# Side-chain substitutions in a minibinder against a YCII-related protein

The target is a YCII-related domain-containing protein from Dyadobacter sp. UC 10.

Target sequence: MSMKKYLVLYKAPVGANKQMEGATAEQQVEGMKAWMDWAQKCGGRLVDMGQPLANGLSLSSTGSSSAHSQIAGFSILQVADMHEAESLMQGHPHLAWNAECRIELHETQPVPGM

Starting binder sequence: GERERGRRVRVVFFFLLKVRDKKTGRVYVFAGMYSAVVPGSPSEIRSALYRALKRFLDSVRRKLRSLGIGDRVDVELFKVVFVLVPEQ

Backbone model:
Amino acid sequence: MSMKKYLVLYKAPVGANKQMEGATAEQQVEGMKAWMDWAQKCGGRLVDMGQPLANGLSLSSTGSSSAHSQIAGFSILQVADMHEAESLMQGHPHLAWNAECRIELHETQPVPGM
Amino acid sequence: GERERGRRVRVVFFFLLKVRDKKTGRVYVFAGMYSAVVPGSPSEIRSALYRALKRFLDSVRRKLRSLGIGDRVDVELFKVVFVLVPEQ
Repeated sequence: MSMKKYLVLYKAPVGANKQMEGATAEQQVEGMKAWMDWAQKCGGRLVDMGQPLANGLSLSSTGSSSAHSQIAGFSILQVADMHEAESLMQGHPHLAWNAECRIELHETQPVPGM
Repeated sequence: GERERGRRVRVVFFFLLKVRDKKTGRVYVFAGMYSAVVPGSPSEIRSALYRALKRFLDSVRRKLRSLGIGDRVDVELFKVVFVLVPEQ
């Protein structure tokens, strides 16, 4: 059975960024534990745990500016379908961080000719 | 003194180990969290790390044996992270 890769994007609005800046060491420990527990739950379906992202740049034909996407991190899953990907994200610690935090799941598509 | 109180830290170690069963191809991920309160010197933190690592690996070995896998694995990822939490 063919497995599909999903790009997971963790989005965090301005309020969530402010909350993260004030995190105590104890809050960092709790957050890290929750992410590790999630990684263990996913097992081999978590192809890349990902990394935090910052300092985004938006480029166009006329110049560049700071990115507006509010993308704060990523992961890569390999699962049977979107339903399974969504199921793995239930209760994810990113969604508990701030009520406005969001997770986007994007199914990768074949590159044409490959 | 103040130096004495500021020298002790709680260090929290996180381990993540991803292995593949050579026979079935199944992947397992083991996570562990271990803490200790030690003087905040690099040598004391390093010693605490070694002790925590031994405990984690012993725990993983036991779990793999209970699953019937034993030493029949390839390690695909091993990540170690720690956080220093100052004692009041």

All structures and outcomes here are computed predictions, not measurements.

1. The mutant M33E replaces a methionine on the binder's second strand that packs against target K33. The substitution is predicted to reduce affinity, so the starting design remains the current lead. The glutamate forms a salt bridge with that lysine and binder K79 hydrogen-bonds to the backbone of target G50, but binder V29 loses target Q40. An exposed ion pair may be poor compensation for nonpolar packing.

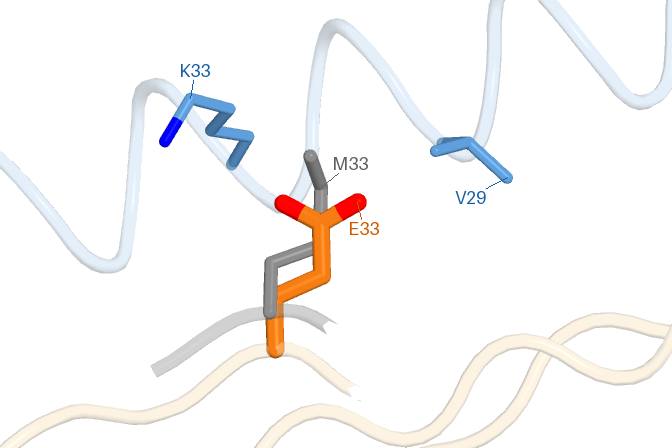
M33E beside target V29 and K33, with the old side chain gray, the new one orange and target residues blue. The close-ups each come from a single predicted structure, whose polar contacts are dashed; only those that persist from model to model count as bonds in the text.

2. V29K/F30K/V83K alters three strand positions. Binder V29 rests on target Q40 and G43, F30 grazes target Q40, and V83 meets target A25 and V29. The change renders the binder far less potent in prediction. No reliable pose emerges. Burying charge where the valines sat is probably costly, though the substitutions cannot be judged separately.

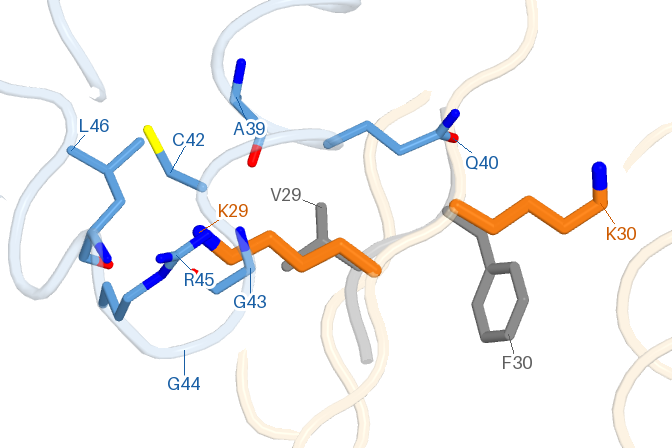
V29K and F30K, laid onto the earlier design's pose, near target Q40, G43 and G44.

3. In F14A/L16M/A31L, the original F14 lies across target V29, M32, K33 and M36, while L16 touches target M36 and M49. Binder A31 packs against target M36 and Q40, with a backbone hydrogen bond to the latter. Relative to the current lead, predicted binding falls sharply. The pose is uncertain, but removing the ring could leave a cavity, and leucine could crowd position 31.

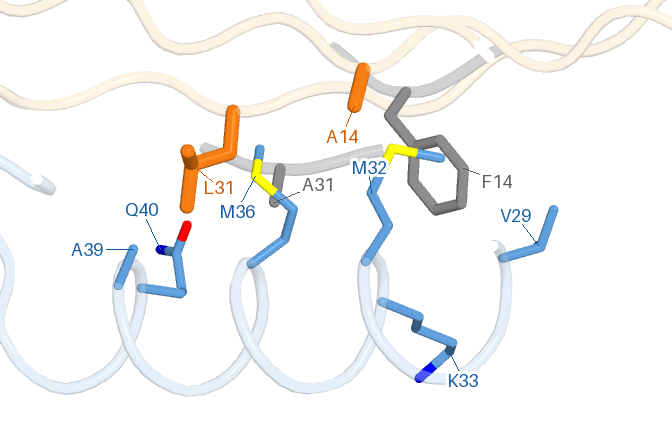
F14A and A31L with target V29, M32, K33, M36 and Q40.

4. F14L/L16Y/V85F changes the same two first-strand residues, along with V85, which sits against target A25 and E26. The substitutions greatly reduce predicted affinity. No trustworthy arrangement is found. All three sites stay largely hydrophobic, suggesting that shape matters as well as polarity.

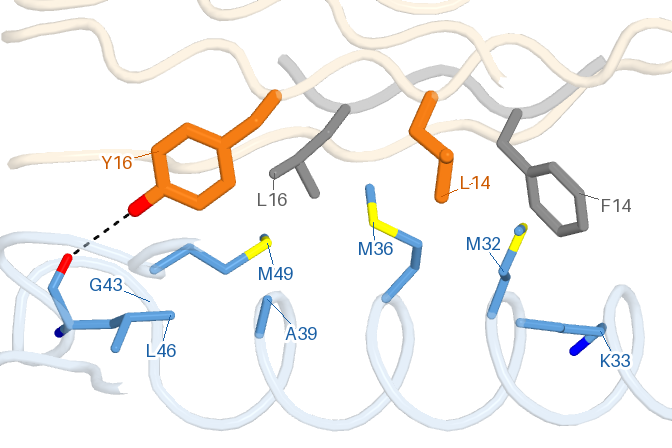
F14L and L16Y with target M32, K33, M36 and M49.

5. A31K puts lysine in place of the alanine facing target M36 and Q40. It renders the binder much less potent in the model, and the complex cannot be placed with confidence. A long, charged side chain probably does not fit where the strand runs so close to the target helix.

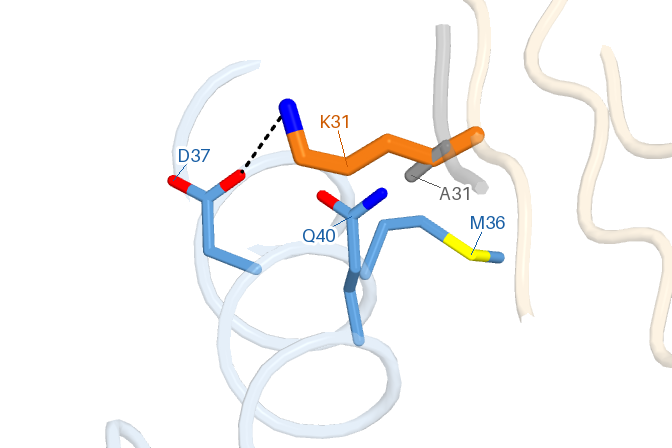
A31K near target M36, D37 and Q40.

6. K18R/K22R/P39F changes a first-strand lysine that brushes target L46 and V47, plus two loop residues with no lasting target contact. The predicted effect is to improve binding, and this mutant becomes the current lead. R18 hydrogen-bonds to the backbone of target L46, while R22 and F39 make no consistent contact. Arginine's guanidinium group suits an exposed backbone carbonyl, but the gain cannot be assigned to one substitution.

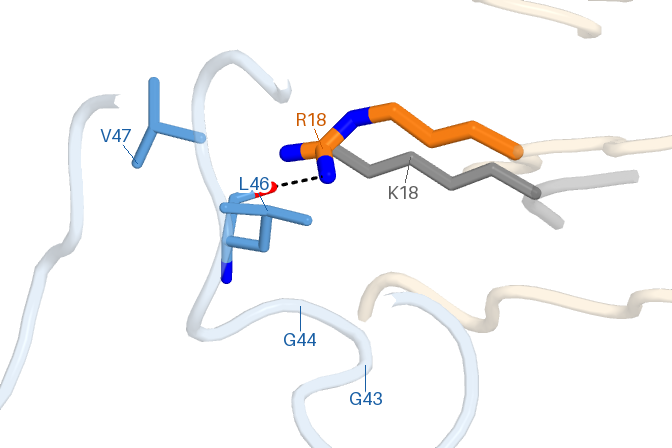
K18R beside target G43, G44, L46 and V47.

7. L16S/R18V/V29P replaces binder L16, now against target M36 and A39, the R18 bonded to target L46, and the valine on target Q40 and G43. The substitutions lower predicted affinity severely. No dependable pose remains. Serine offers less nonpolar surface, valine has no side-chain hydrogen-bond donor, and proline tends to disrupt strands, so any of them could contribute.

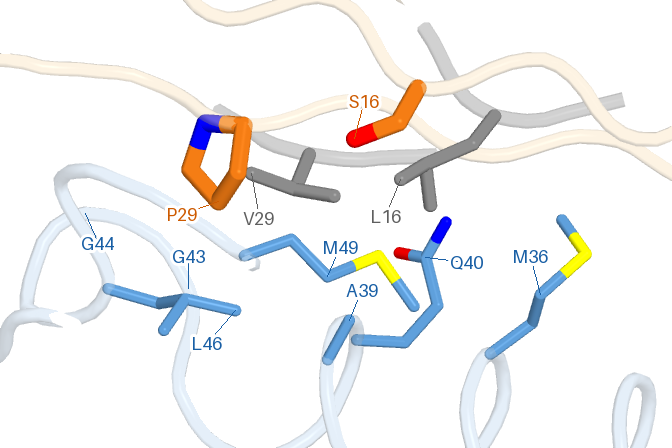
V29P and L16S near target M36, A39, Q40 and G43.

8. V83I enlarges a third-strand residue that contacts target A25 and V29. It renders the binder more potent in prediction and is carried into the current lead. I83 keeps target V29 and meets target Q28 instead of A25. The extra carbon probably fills space along the helix while preserving the β-branching that suits a strand.

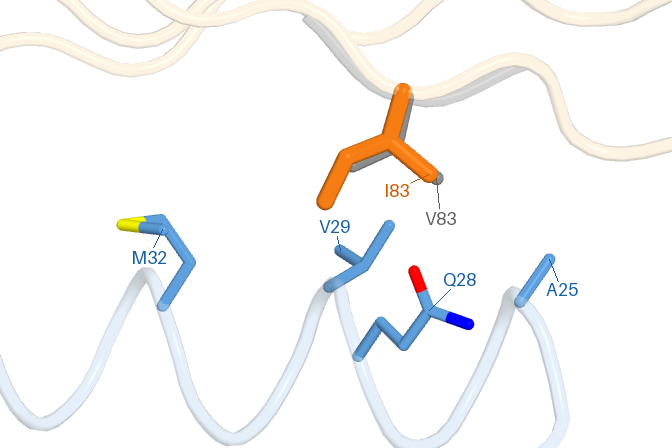
V83I with target A25, Q28, V29 and M32.

9. R18K/A31V/M33V alters the binder's contacts with the target's L46 backbone, M36 and Q40, and K33, respectively. Computed binding declines relative to the current lead. K18 still bonds to target L46, so that interaction is not unique to arginine. V31 retains its packing but loses the backbone hydrogen bond, V33 no longer holds target K33, and L16 leaves target A39. The losses around positions 31 and 33 are plausible causes.

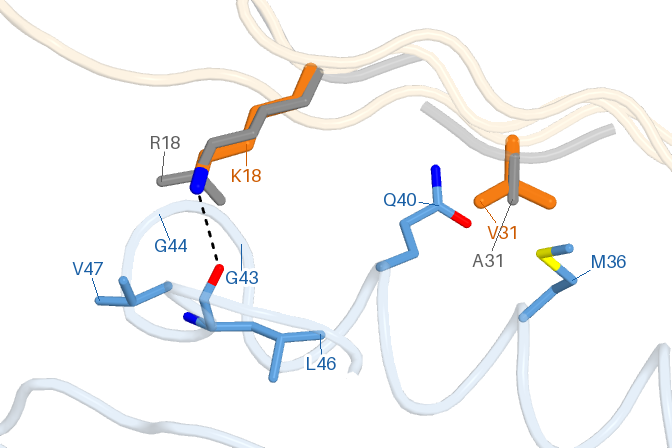
A31V and R18K with target M36, Q40, L46 and V47.

10. M33E, now made in the current lead, again replaces the methionine lying against target K33. The substitution reduces predicted affinity. The salt bridge forms and binder V81 gains target M32, but binder V29 loses target Q40 and A31 loses target M36. The ion pair seems to come at the expense of the strand's seating.

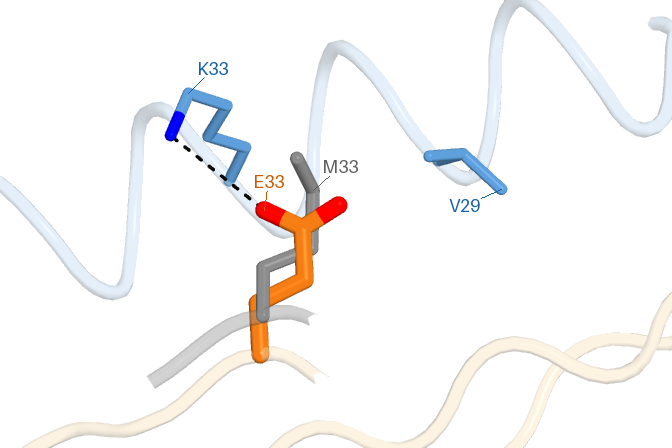
M33E next to target V29 and K33.

11. R3E reverses the charge of a binder loop residue with no persistent target contact. It leaves the binder neither more nor less potent in the model and is not retained. The glutamate also stays clear of the target, which probably explains the tolerance.

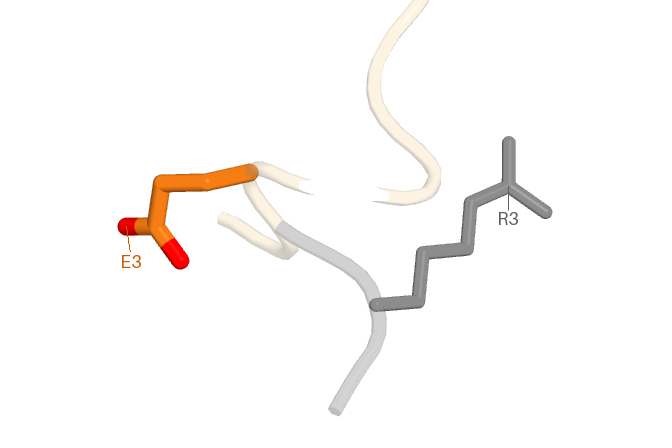
R3E, with the old binder laid onto the new pose and no target residue near enough to draw.

12. A31V alone adds two methyl groups to the alanine that contacts target M36 and Q40. Its predicted effect is to weaken binding. V31 still packs against target Q40 but loses M36 and the backbone hydrogen bond. Binder L16 and V29 also lose target A39 and Q40, respectively, as though the added bulk props the sheet away from the helix.

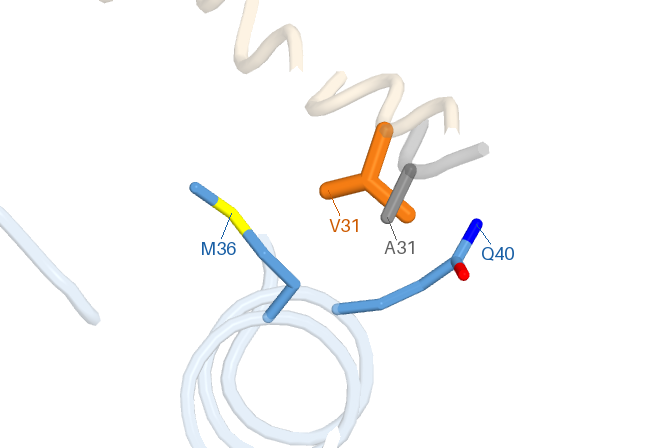
A31V facing target M36 and Q40.

13. M33E/S59E/K79R changes the methionine on target K33, a helix serine with no stable target contact, and a third-strand lysine that skims target G50. The substitutions are predicted to reduce affinity. E33 makes its salt bridge, R79 bonds to the backbone of target G50, and E59 finds no partner. Binder V29 loses target Q40, and A31 loses both target M36 and its hydrogen bond to Q40. These losses appear to outweigh the new polar contacts.

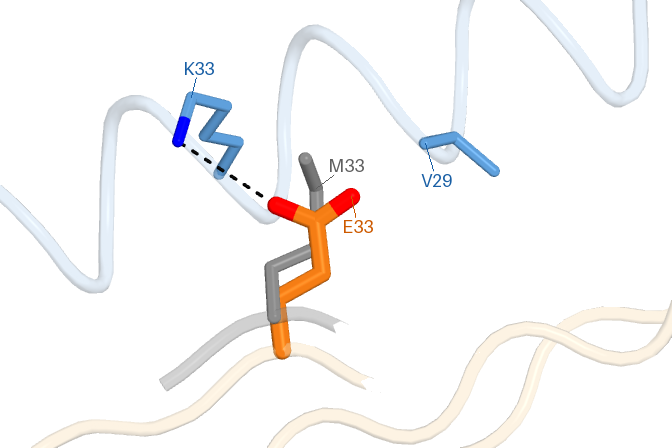
M33E with target V29 and K33.

14. S59E tests the helix serine, which has no regular target contact, on its own. Predicted potency is about the same, and the current lead stands. E59 likewise stays off the interface, so it is unlikely to explain the previous decline.

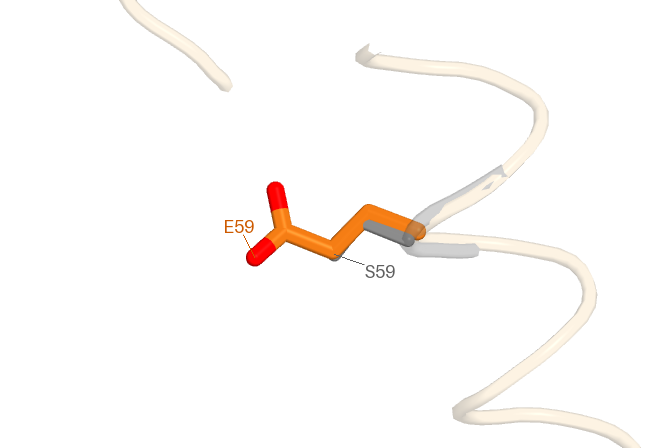
S59E, with no target residue close enough to be drawn.

15. M33L/G70A/E87L replaces the methionine against target K33 and two loop residues that do not steadily engage the target. Modelled binding is reduced relative to the current lead. L33 still packs on the lysine and neither loop residue gains a partner, so the contacts do not explain the result.

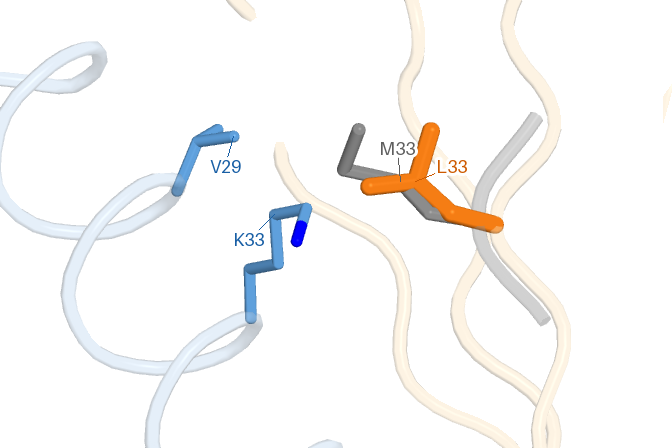
M33L beside target V29 and K33.

16. F30Y/M33E/K79R alters the residue grazing target Q40, the methionine on target K33 and the lysine skimming target G50. The combination is neutral with respect to predicted affinity and is not kept. Y30 remains marginal, E33 forms the salt bridge, and R79 packs on target M49 while bonding to the G50 backbone. Binder L16 gains target M49 and V81 gains target M32. Unlike in the other M33E mutants, the second strand keeps its contacts, which may help offset the glutamate's cost. No single substitution can be credited.

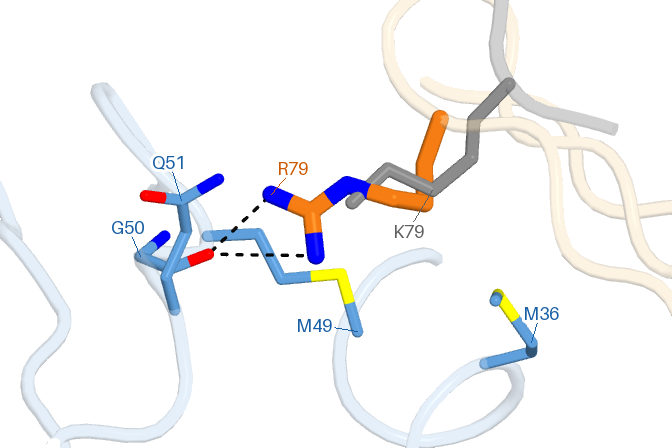
K79R near target M36, M49, G50 and Q51.

17. A31L by itself places leucine at the alanine site against target M36 and Q40. It renders the binder far less potent in prediction. L31 touches target M36, A39 and Q40, but the backbone hydrogen bond disappears, binder L16 loses target A39, and binder V29 loses target Q40. The larger side chain apparently gains contact by displacing its neighbors.

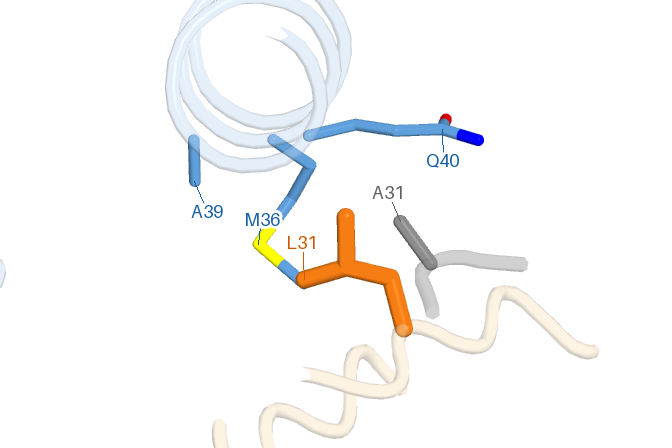
A31L against target M36, A39 and Q40.

18. V12L lengthens a first-strand valine that packs against target V29. The predicted effect is a large loss of binding. L12 keeps that contact, and binder L16 and V81 gain target M49 and M32, respectively, but V85 loses target A25 and E26. Leucine may tilt the sheet and lift that end of the interface.

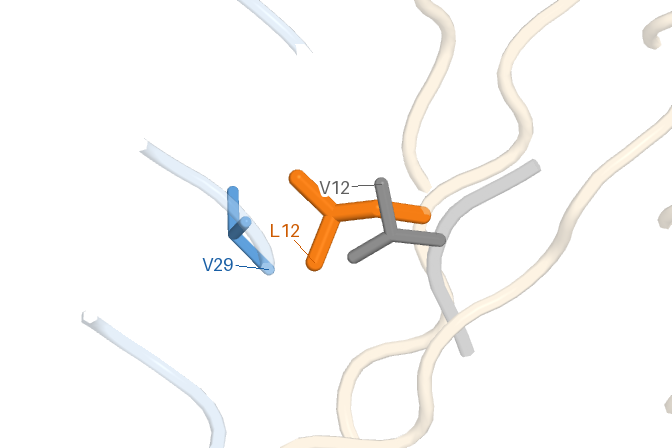
V12L beside target V29.

The best design overall is mutant 8, which carries K18R/K22R/P39F/V83I. Its modelled interface is confident, and it is predicted to bind far better than the starting design.

Final binder sequence: GERERGRRVRVVFFFLLRVRDRKTGRVYVFAGMYSAVVFGSPSEIRSALYRALKRFLDSVRRKLRSLGIGDRVDVELFKVVFILVPEQ

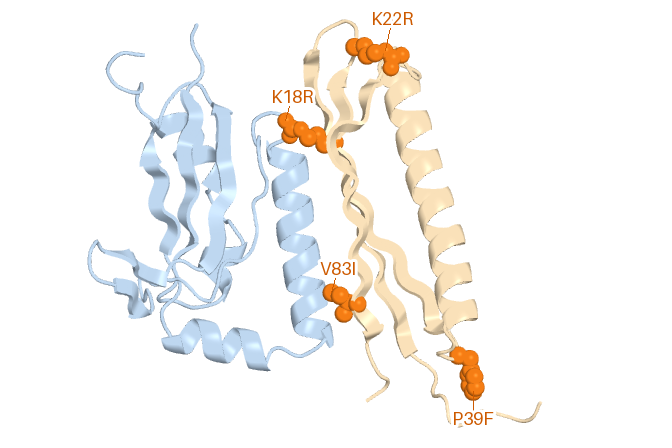
The final complex, with the target pale blue, the binder pale orange and side chains that differ from the start as orange spheres.

The predictions favor a closely fitted, mostly nonpolar sheet laid along the target's helical surface from A25 to Q40. Binder F14 spans target V29, M32, K33 and M36, and L16 covers target M36 and A39, although both were varied only in combinations. Around target V29, β-branched residues are preferred: valine over leucine at position 12, and isoleucine over valine at 83, with V85 alongside on target A25 and E26. Position 31 favors alanine, whose small size appears to let its backbone bond to target Q40. Methionine is the best-supported choice at position 33, against target K33.

At the edges, binder V27 and V29 cover target G44, G43 and Q40. R18 supplies a hydrogen bond to the target's L46 backbone, and R10, never varied, forms a salt bridge with target E26. Added negative charge is tolerated away from the interface, at binder positions 3 and 59. The predictions argue against bulk at positions 12 and 31, lysine in the packed face, and new polar contacts that cost the sheet its close fit.